Substitutions in a minibinder designed against RadA

The target was RadA, a DNA repair protein from an Actinomycetes bacterium; the sequence used may represent a single domain. The site comprised several β-strands, their adjoining loops and the end of a helix.

Target sequence: MTVALEGRRALLAEIQSLVSASNSDGRDWGNSRRVTSGLDNSRTAMTLAVLELRAGIKISGRDVYVATVGGMKISEPSADLAVALSVASAAKGLALPADLVAIGEVGLAGEIRKVTGINQRVAEAARLGFKRAIVPVGSDLKIAGIEILEAARVEQAISKVKIN

Starting binder, 84 residues: QLIKFDPEDVKALFEFFRAAAREAIDDPAEREKALRLIERLFSELEKDKNGEYYIEADSQRRYMEIQREIFERLAKALEKKANQ

Predicted structure:
């Protein structure tokens, strides 16, 4: 789950990822499929590369599907962290918490960058009953009813959401 | 009012779903159930004169419910494959 901004409106968006079983199907390295729907293709491709090169998430040789649910379109970088965590979850076979939202831009070096309107996005998640938000460090949020997890890097965010 | 889908995204999405169902679901009866859900999801899409797909906002909840069910079935099958 993430929260997008459409002008002044904060909108909850669901992101789903599927990752095929590990390699050994006889395909060439370059035959692995990457399917993106409702998200910017270039940003998604960069986020997948960051996952493998910086966070050690093994997706080479595997088919990867990433999509928004219900035809939502998210063109802004703020969904990058949600994409990263969704794909990491699918690749590792570990469920993300159902009450978690993720909001942040992911840079090429694996850093998590601040986004505009972070207070508004997390407030909307809290209003909808989400109990945890993972956000960039320095977001400086105090919102009742939701626990704030801060991360500076994608690999740190992955580690933090695995702590039940 | 209308929720539009990029034609290239629709093609890629449904080809991926169909391939995943055929490749990952071993039980023929479960595979056919998944394939029917995928075609049912596709049938929710309307096509305009320019070849662009859309759904009416009133249909979005139904579309999401079918999409989630397909996802759950494919995710379960892919996890089972990973454990083989």
């Amino acid at each position: 789950m993430t929260v997008a901004l459409e002008g002044r409106r904060a909108l909850l968006a669901e992101i789903q990822s599927l990752v095929s079983a590990s390699n050994s199907d006889g395909r060439d390295w370059g035959n692995s499929r990457r399917v993106t729907s409702g998200l910017d293709n270039s940003r998604t491709a960069m986020t997948l590369a960051v996952l493998e090169l910086r966070a050690g998430i093994k997706i080479s040789g595997r088919d990867v599907y990433v999509a928004t649910v219900g035809g939502m379109k998210i063109s802004e970088p703020s969904a990058d962290l949600a994409v990263a965590l969704s794909v990491a979850s699918a690749a590792k076979g570990l469920a993300l918490p159902a009450d978690l939202v993720a909001i942040g831009e992911v840079g090429l070096a694996g850093e998590i960058r601040k986004v505009t309107g972070i207070n508004q996005r997390v407030a909307e998640a809290a209003r909808l009953g989400f109990k945890r938000a993972i956000v960039p460090v320095g977001s400086d949020l105090k919102i009742a009813g939701i626990e704030i997890l801060e991360a500076a890097r994608v690999e740190q965010a992955i580690s933090k959401v695995k702590i039940n | 009012q209308l929720i539009k889908f990029d034609p290239e995204d629709v093609k890629a999405l449904f080809e991926f779903f169909r391939a995943a169902a055929r490749e990952a679901i071993d039980d023929p009866a479960e595979r056919e159930k998944a394939l029917r859900l995928i075609e049912r999801l596709f049938s929710e899409l309307e096509k305009d004169k320019n070849g662009e797909y859309y759904i009416e906002a009133d249909s979005q909840r139904r579309y999401m419910e079918i999409q989630r069910e397909i996802f759950e079935r494919l995710a379960k099958a892919l996890e089972k494959k990973a454990n083989q």

The binder faced RadA with its first strand and its first and third helices. All structures were computed, and every effect on binding was judged from a predicted interface rather than measured. Each round altered the best binder so far, called the parent sequence, and was compared with it.

Round 1. The substitution p.Met64Lys changed a third-helix residue that lay against RadA Val69 and Gly70. The modelled interaction got stronger, and the variant became the parent sequence. Lysine kept both contacts and added none. Its long hydrocarbon stem can pack like methionine while the charged tip stays in water, but the contacts did not explain the gain.

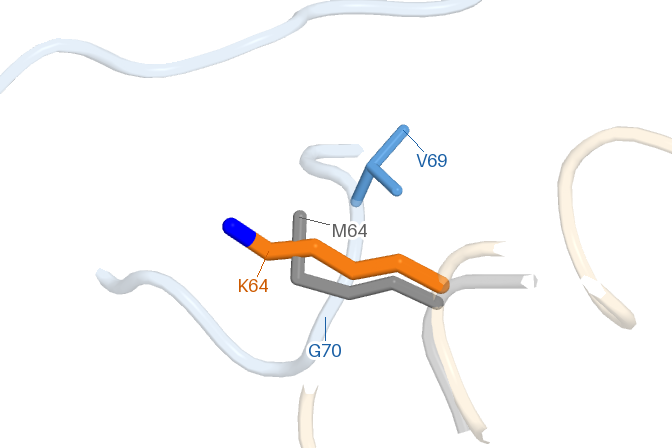
The p.Met64Lys substitution beside RadA Val69 and Gly70, with the old side chain gray, the new one orange and target residues blue. These views use one predicted model apiece and draw its polar contacts as dashes; the text counts only contacts that most of the models share.

Round 2. In the first strand, p.Lys4Trp replaced a residue whose backbone hydrogen-bonded to RadA Lys73. The change was predicted to be harmless but brought no benefit, so it was not kept. Tryptophan made the same bond, as might be expected of a contact that needs no particular side chain.

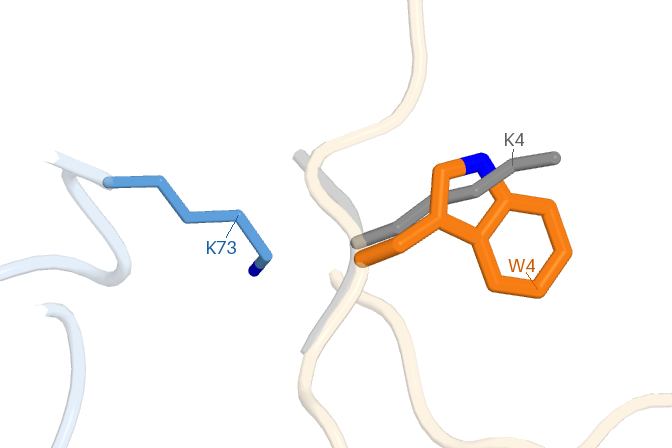
The p.Lys4Trp substitution with RadA Lys73.

Round 3. Next came p.Gln67Thr in the third helix, where glutamine hydrogen-bonded to the backbone of RadA Thr68 and Gly70 and touched Val69. The modelled interaction became much weaker, and the variant was dropped. Threonine kept only the Val69 contact, probably being too short to reach the backbone groups. The binder's first strand also lost contacts with RadA Gly71 and Lys73, although binder Asp9 gained a salt bridge to the latter.

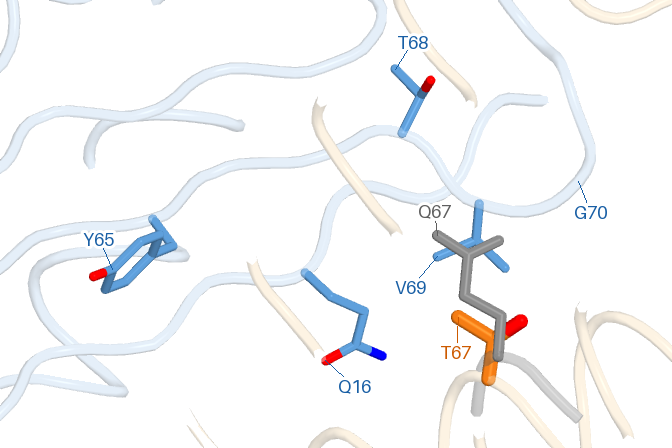
The p.Gln67Thr substitution among RadA Gln16, Tyr65, Thr68, Val69 and Gly70.

Round 4. At the same position, p.Gln67Asn shortened the side chain bonded to RadA Thr68 and Gly70 by one carbon while preserving its amide. This was predicted to be very harmful and was rejected. Asparagine bonded to RadA Gln16 instead, giving up all of glutamine's contacts, and the same first-strand contacts were lost. Both replacements suggested that reach mattered as well as polarity.

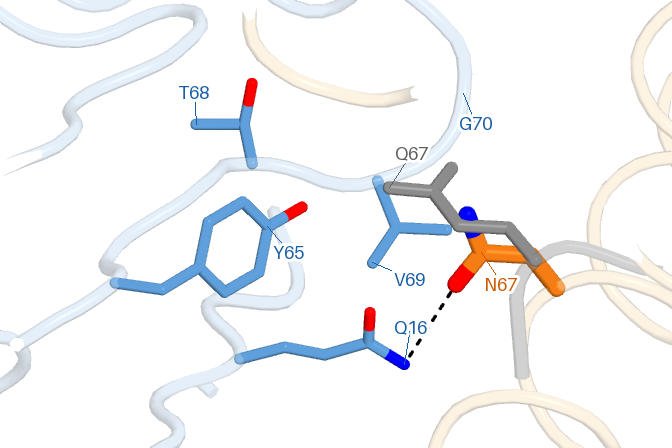
The p.Gln67Asn substitution among RadA Gln16, Tyr65, Thr68, Val69 and Gly70.

Round 5. Three substitutions were combined: p.Ile3Ser, p.Phe5Glu and p.Gln60Asp. Binder Ile3 and Phe5 had rested on RadA Gly71, while Gln60, in the third helix, touched Gly70 and hydrogen-bonded to its backbone. The modelled interaction weakened sharply, and the set was discarded. All three new residues only grazed the target. Small or charged side chains probably cover this glycine-containing loop poorly, though no single substitution could be blamed.

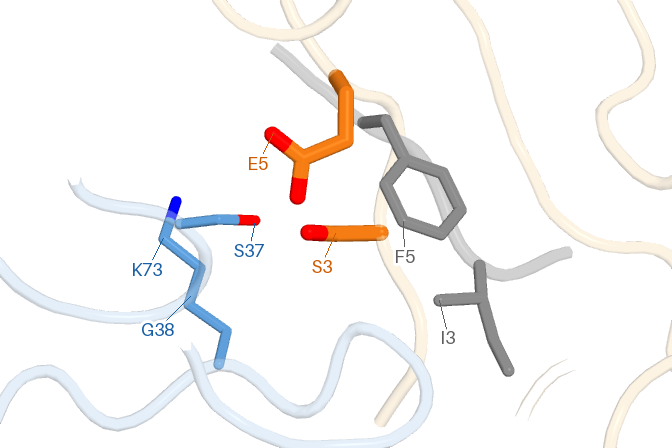
The p.Ile3Ser and p.Phe5Glu substitutions near RadA Ser37, Gly38 and Lys73, with the old binder laid onto the new pose.

Round 6. The substitutions p.Ala20Val, in the first helix, and p.Lys80Ala and p.Ala82Arg, in the third, were made together. Binder Ala20 and Lys80 had no consistent target contact, and Ala82 brushed RadA Ala21. The combination was predicted to be helpful and became the parent sequence. Binder Val20 and Ala80 made no lasting contact, whereas Arg82 hydrogen-bonded to the backbone of RadA Ala90, despite lying near the like-charged Arg62. That bond may have anchored the helix end, but its contribution was not isolated.

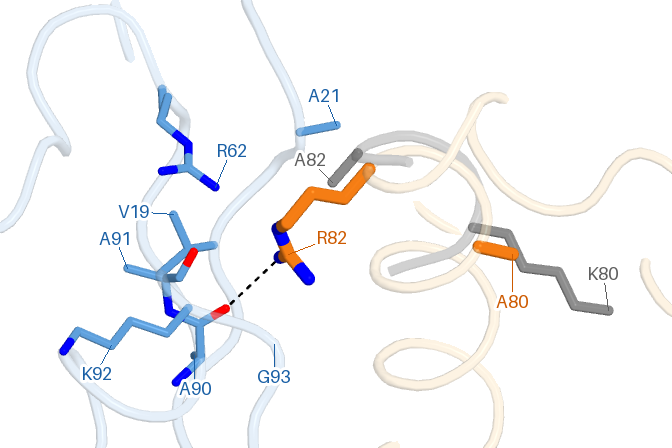
The p.Ala82Arg and p.Lys80Ala substitutions, shown with RadA Ala21, Arg62 and Ala90 to Gly93.

Round 7. This round combined p.Phe5Trp, p.Glu15Leu and p.Gln60Met. Binder Phe5 lay on RadA Gly71, Glu15 in the first helix skimmed Arg33, and Gln60 bonded to the Gly70 backbone. A much weaker modelled interaction resulted, leaving the parent sequence in place. Tryptophan still covered Gly71 and leucine still hardly met Arg33, while methionine touched Gly70 without the hydrogen bond. Losing that bond was a plausible cause, although the other substitutions may have contributed.

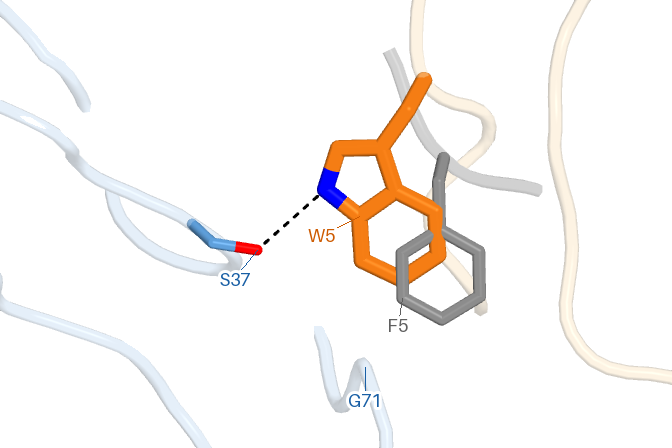
The p.Phe5Trp substitution near RadA Ser37 and Gly71, with the old binder laid onto the new pose.

Round 8. Late in the third helix, p.Glu79Gln removed the charge from a residue in marginal contact with RadA Gly93. The modelled interaction was essentially unchanged, and glutamate was retained. Glutamine settled against Gly93 and hydrogen-bonded to its backbone. At the rim of the interface, such a bond may do little more than replace one to water.

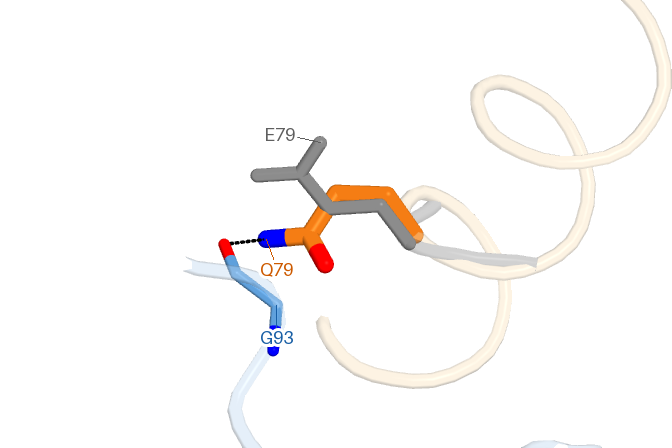
The p.Glu79Gln substitution with RadA Gly93.

Round 9. The substitution p.Tyr63Ser removed a third-helix ring that lay on RadA Gly70. It was predicted to be highly harmful and was not adopted. Serine made no stable contact, and binder Ile3 and Lys4 lost theirs, although Phe5 now reached Gly70. Glycine leaves its backbone exposed, and a broad ring probably covered it in a way serine could not.

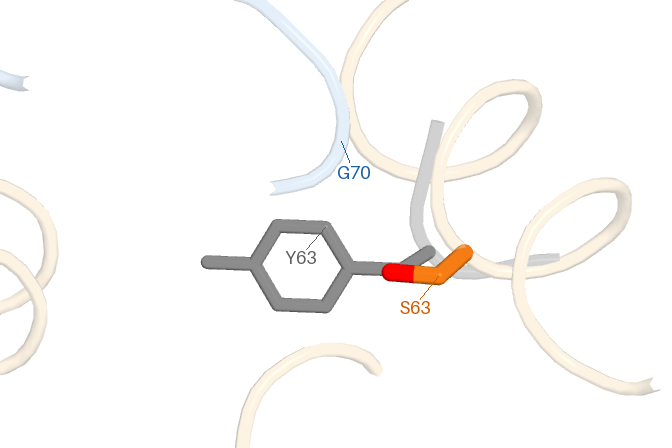
The p.Tyr63Ser substitution with RadA Gly70.

Round 10. Here p.Lys4Gly accompanied p.Ala75His and p.Glu79Tyr. Binder Lys4 had its backbone bond to RadA Lys73, while Ala75 and Glu79 lightly touched Leu18 and Gly93, respectively. The modelled interaction got weaker, and none of the three was kept. Glycine lost the bond, histidine only grazed RadA Leu18 and Leu94, and tyrosine lay against Gly93. A flexible glycine may have loosened the strand, but the effects could not be separated.

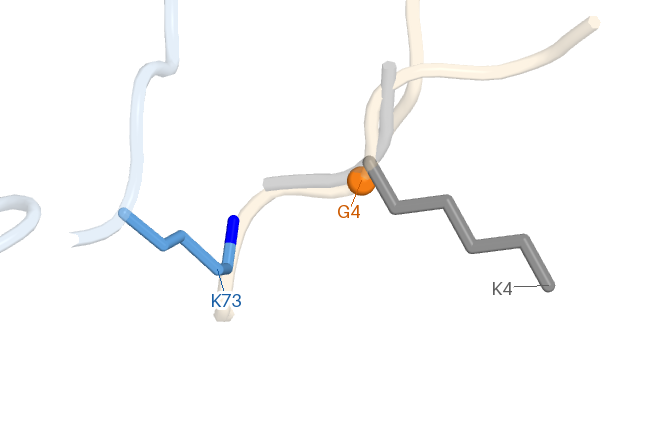
The p.Lys4Gly substitution with RadA Lys73.

Round 11. With p.Arg82Trp, an aromatic residue replaced the arginine that bonded to the backbone of RadA Ala90 near Arg62. The prediction was that this was harmful, so arginine stayed. Tryptophan relieved the charge conflict and spread over RadA Arg62, Ala91, Lys92 and Gly93, but lost the hydrogen bond. This polar patch appeared to favor a well-placed donor over added bulk.

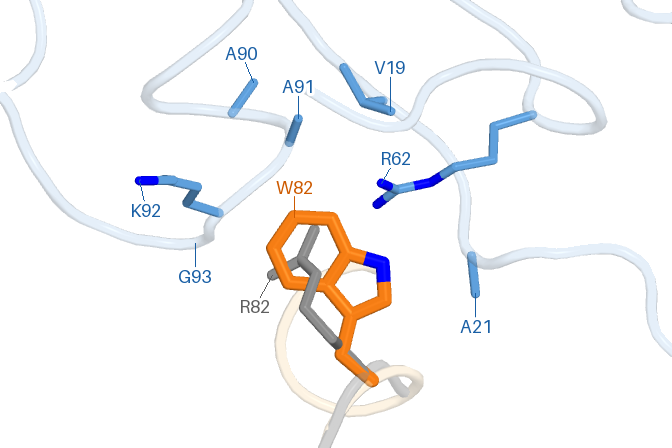
The p.Arg82Trp substitution among RadA Ala21, Arg62 and Ala90 to Gly93.

Round 12. The substitution p.Glu79Asp shortened the acidic side chain that skimmed RadA Gly93. It proved neutral in the prediction and was set aside. Aspartate sat more closely against Gly93, but, as with glutamine, contact at this edge seemed to count for little.

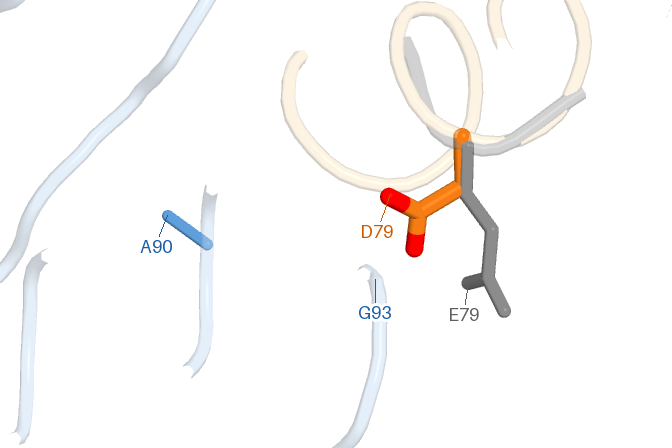
The p.Glu79Asp substitution near RadA Ala90 and Gly93.

Round 13. In the third helix, p.Phe71Leu replaced a ring spanning RadA Gln16, Ser17 and Leu18. The modelled interaction was far weaker, and phenylalanine was retained. Leucine reached Gln16 and Leu18 but missed Ser17. Hydrophobicity alone appeared insufficient, perhaps because a flat ring fits this strand better than a branched chain.

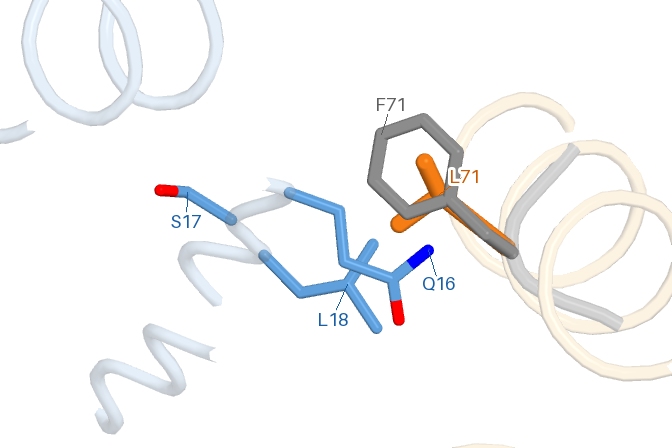
The p.Phe71Leu substitution over RadA Gln16, Ser17 and Leu18.

Round 14. The substitution p.Glu15Phe altered the first-helix residue that just reached RadA Arg33. The modelled interaction strengthened, making this variant the parent sequence. The ring lay against RadA Arg33 and Val35, probably burying nonpolar surface that neither glutamate nor the leucine of round 7 had covered. Other contacts shifted too: binder Phe5 reached RadA Gly70, Asp6 formed a salt bridge with Lys73, and the Asp9 backbone bonded to Ser37. Binder Ile3, Lys4 and Leu13 each lost a contact.

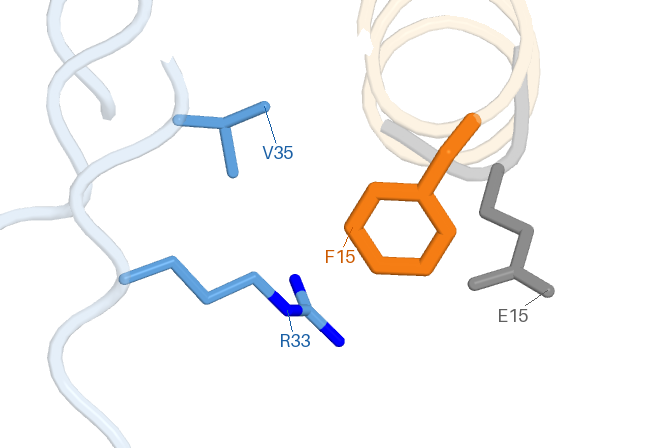
The p.Glu15Phe substitution with RadA Arg33 and Val35.

Round 15. Next, p.Phe71His placed a smaller, polar ring where phenylalanine covered RadA Gln16 to Leu18. It was predicted to be harmful and was rejected. Histidine touched Gln16 and Leu18 and hydrogen-bonded to the Ser17 backbone, while the contacts that binder Phe5, Asp6 and Asp9 had gained in round 14 disappeared. The new bond apparently did not compensate for the reduced nonpolar surface.

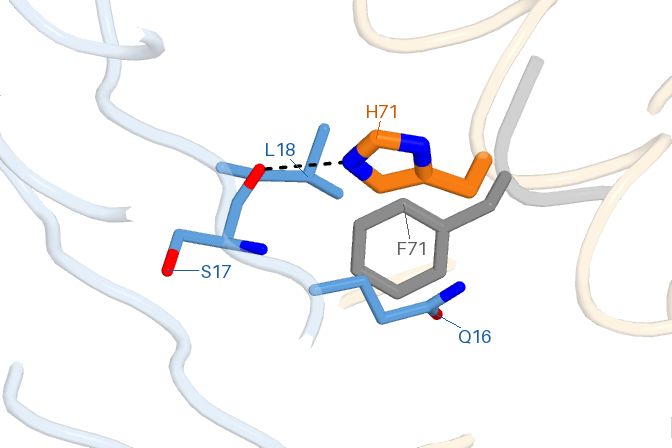
The p.Phe71His substitution over RadA Gln16, Ser17 and Leu18.

Round 16. The substitution p.Phe71Tyr added a hydroxyl to the same ring over RadA Gln16 to Leu18. The modelled interaction got weaker, and the parent sequence stood. Tyrosine preserved all of phenylalanine's contacts and bonded to the Ser17 backbone, but binder Asp6 and Asp9 lost salt bridges to RadA Lys73. Accommodating a polar group may have shifted the binder; this position seemed to need both a ring and nonpolar character.

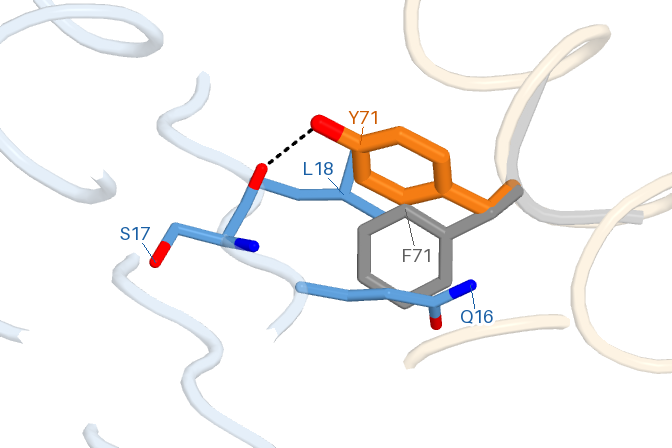
The p.Phe71Tyr substitution over RadA Gln16, Ser17 and Leu18.

Round 17. In p.Gln60Tyr, an aromatic residue replaced the glutamine hydrogen-bonded to the RadA Gly70 backbone. The predicted effect was negligible, and the change was not carried forward. Tyrosine kept the bond and also rested on Gly70. Aspartate and methionine had both lost that bond, suggesting that it mattered more than the side chain supplying it, although neither was tested alone.

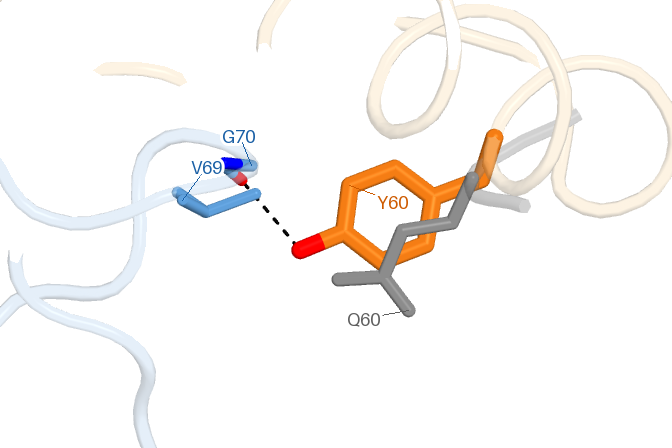
The p.Gln60Tyr substitution near RadA Val69 and Gly70.

Round 18. The substitution p.Phe17Tyr changed a first-helix residue that had touched RadA Tyr65 in the starting design but had no persistent contact in the parent sequence. It was predicted to be harmless, without benefit, and was not kept. Tyrosine hydrogen-bonded to RadA Gln16, while binder Val20 lost a contact it had by then formed with RadA Leu18. The gain and loss may have cancelled.

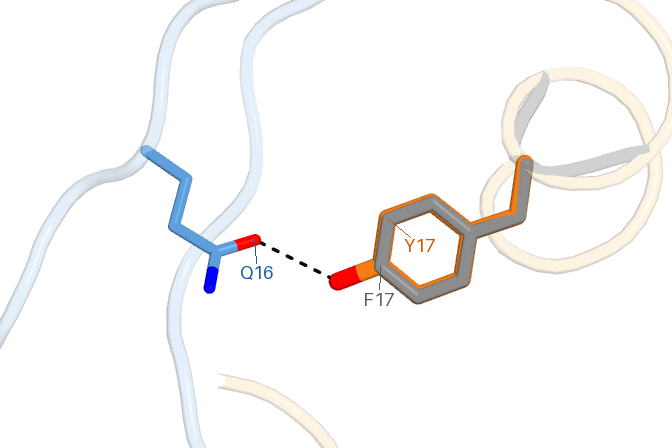
The p.Phe17Tyr substitution with RadA Gln16.

The best design was that of round 14, carrying p.Glu15Phe, p.Ala20Val, p.Met64Lys, p.Lys80Ala and p.Ala82Arg. Its modelled interaction was far stronger than that of the starting binder, and its interface was predicted with confidence.

Final binder: QLIKFDPEDVKALFFFFRAVAREAIDDPAEREKALRLIERLFSELEKDKNGEYYIEADSQRRYKEIQREIFERLAKALEAKRNQ

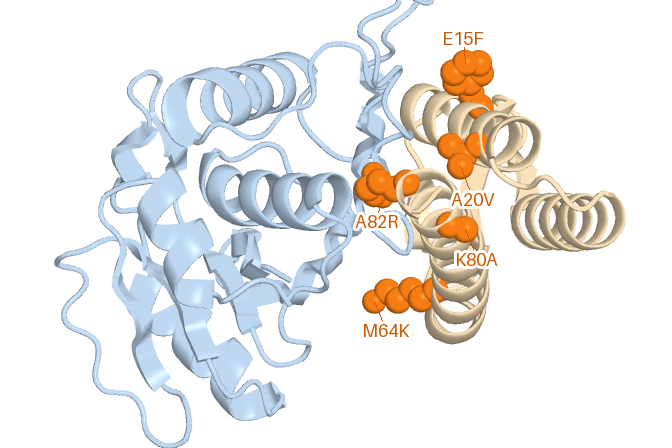
The final complex, with RadA pale blue, the binder pale orange and side chains that differ from the start as orange spheres.

Overall, the predictions favored a binder that covered RadA's strands with nonpolar rings and bonded to its exposed backbone. The clearest needs were binder Gln67, long enough to reach RadA Thr68 and Gly70; Phe71, across RadA Gln16 to Leu18; and a large side chain such as Tyr63 over RadA Gly70. Also favored were binder Phe15 against RadA Arg33 and Val35, Lys64 beside RadA Val69, and Arg82 bonded to RadA Ala90. Less directly, the results supported a hydrogen-bond donor at binder position 60 and a nonpolar residue at 5. Binder Phe16, Leu74 and Leu78 around RadA Leu18, and the salt bridge from binder Arg68 to RadA Glu14, persisted but were never tested.

The predictions argued against shortening binder residues 63 or 67, making 71 aliphatic or polar, and placing tryptophan at 82. Additional hydrogen bonds from binder positions 17 and 79 brought no predicted benefit, so a new contact was not in itself a reason to keep a substitution.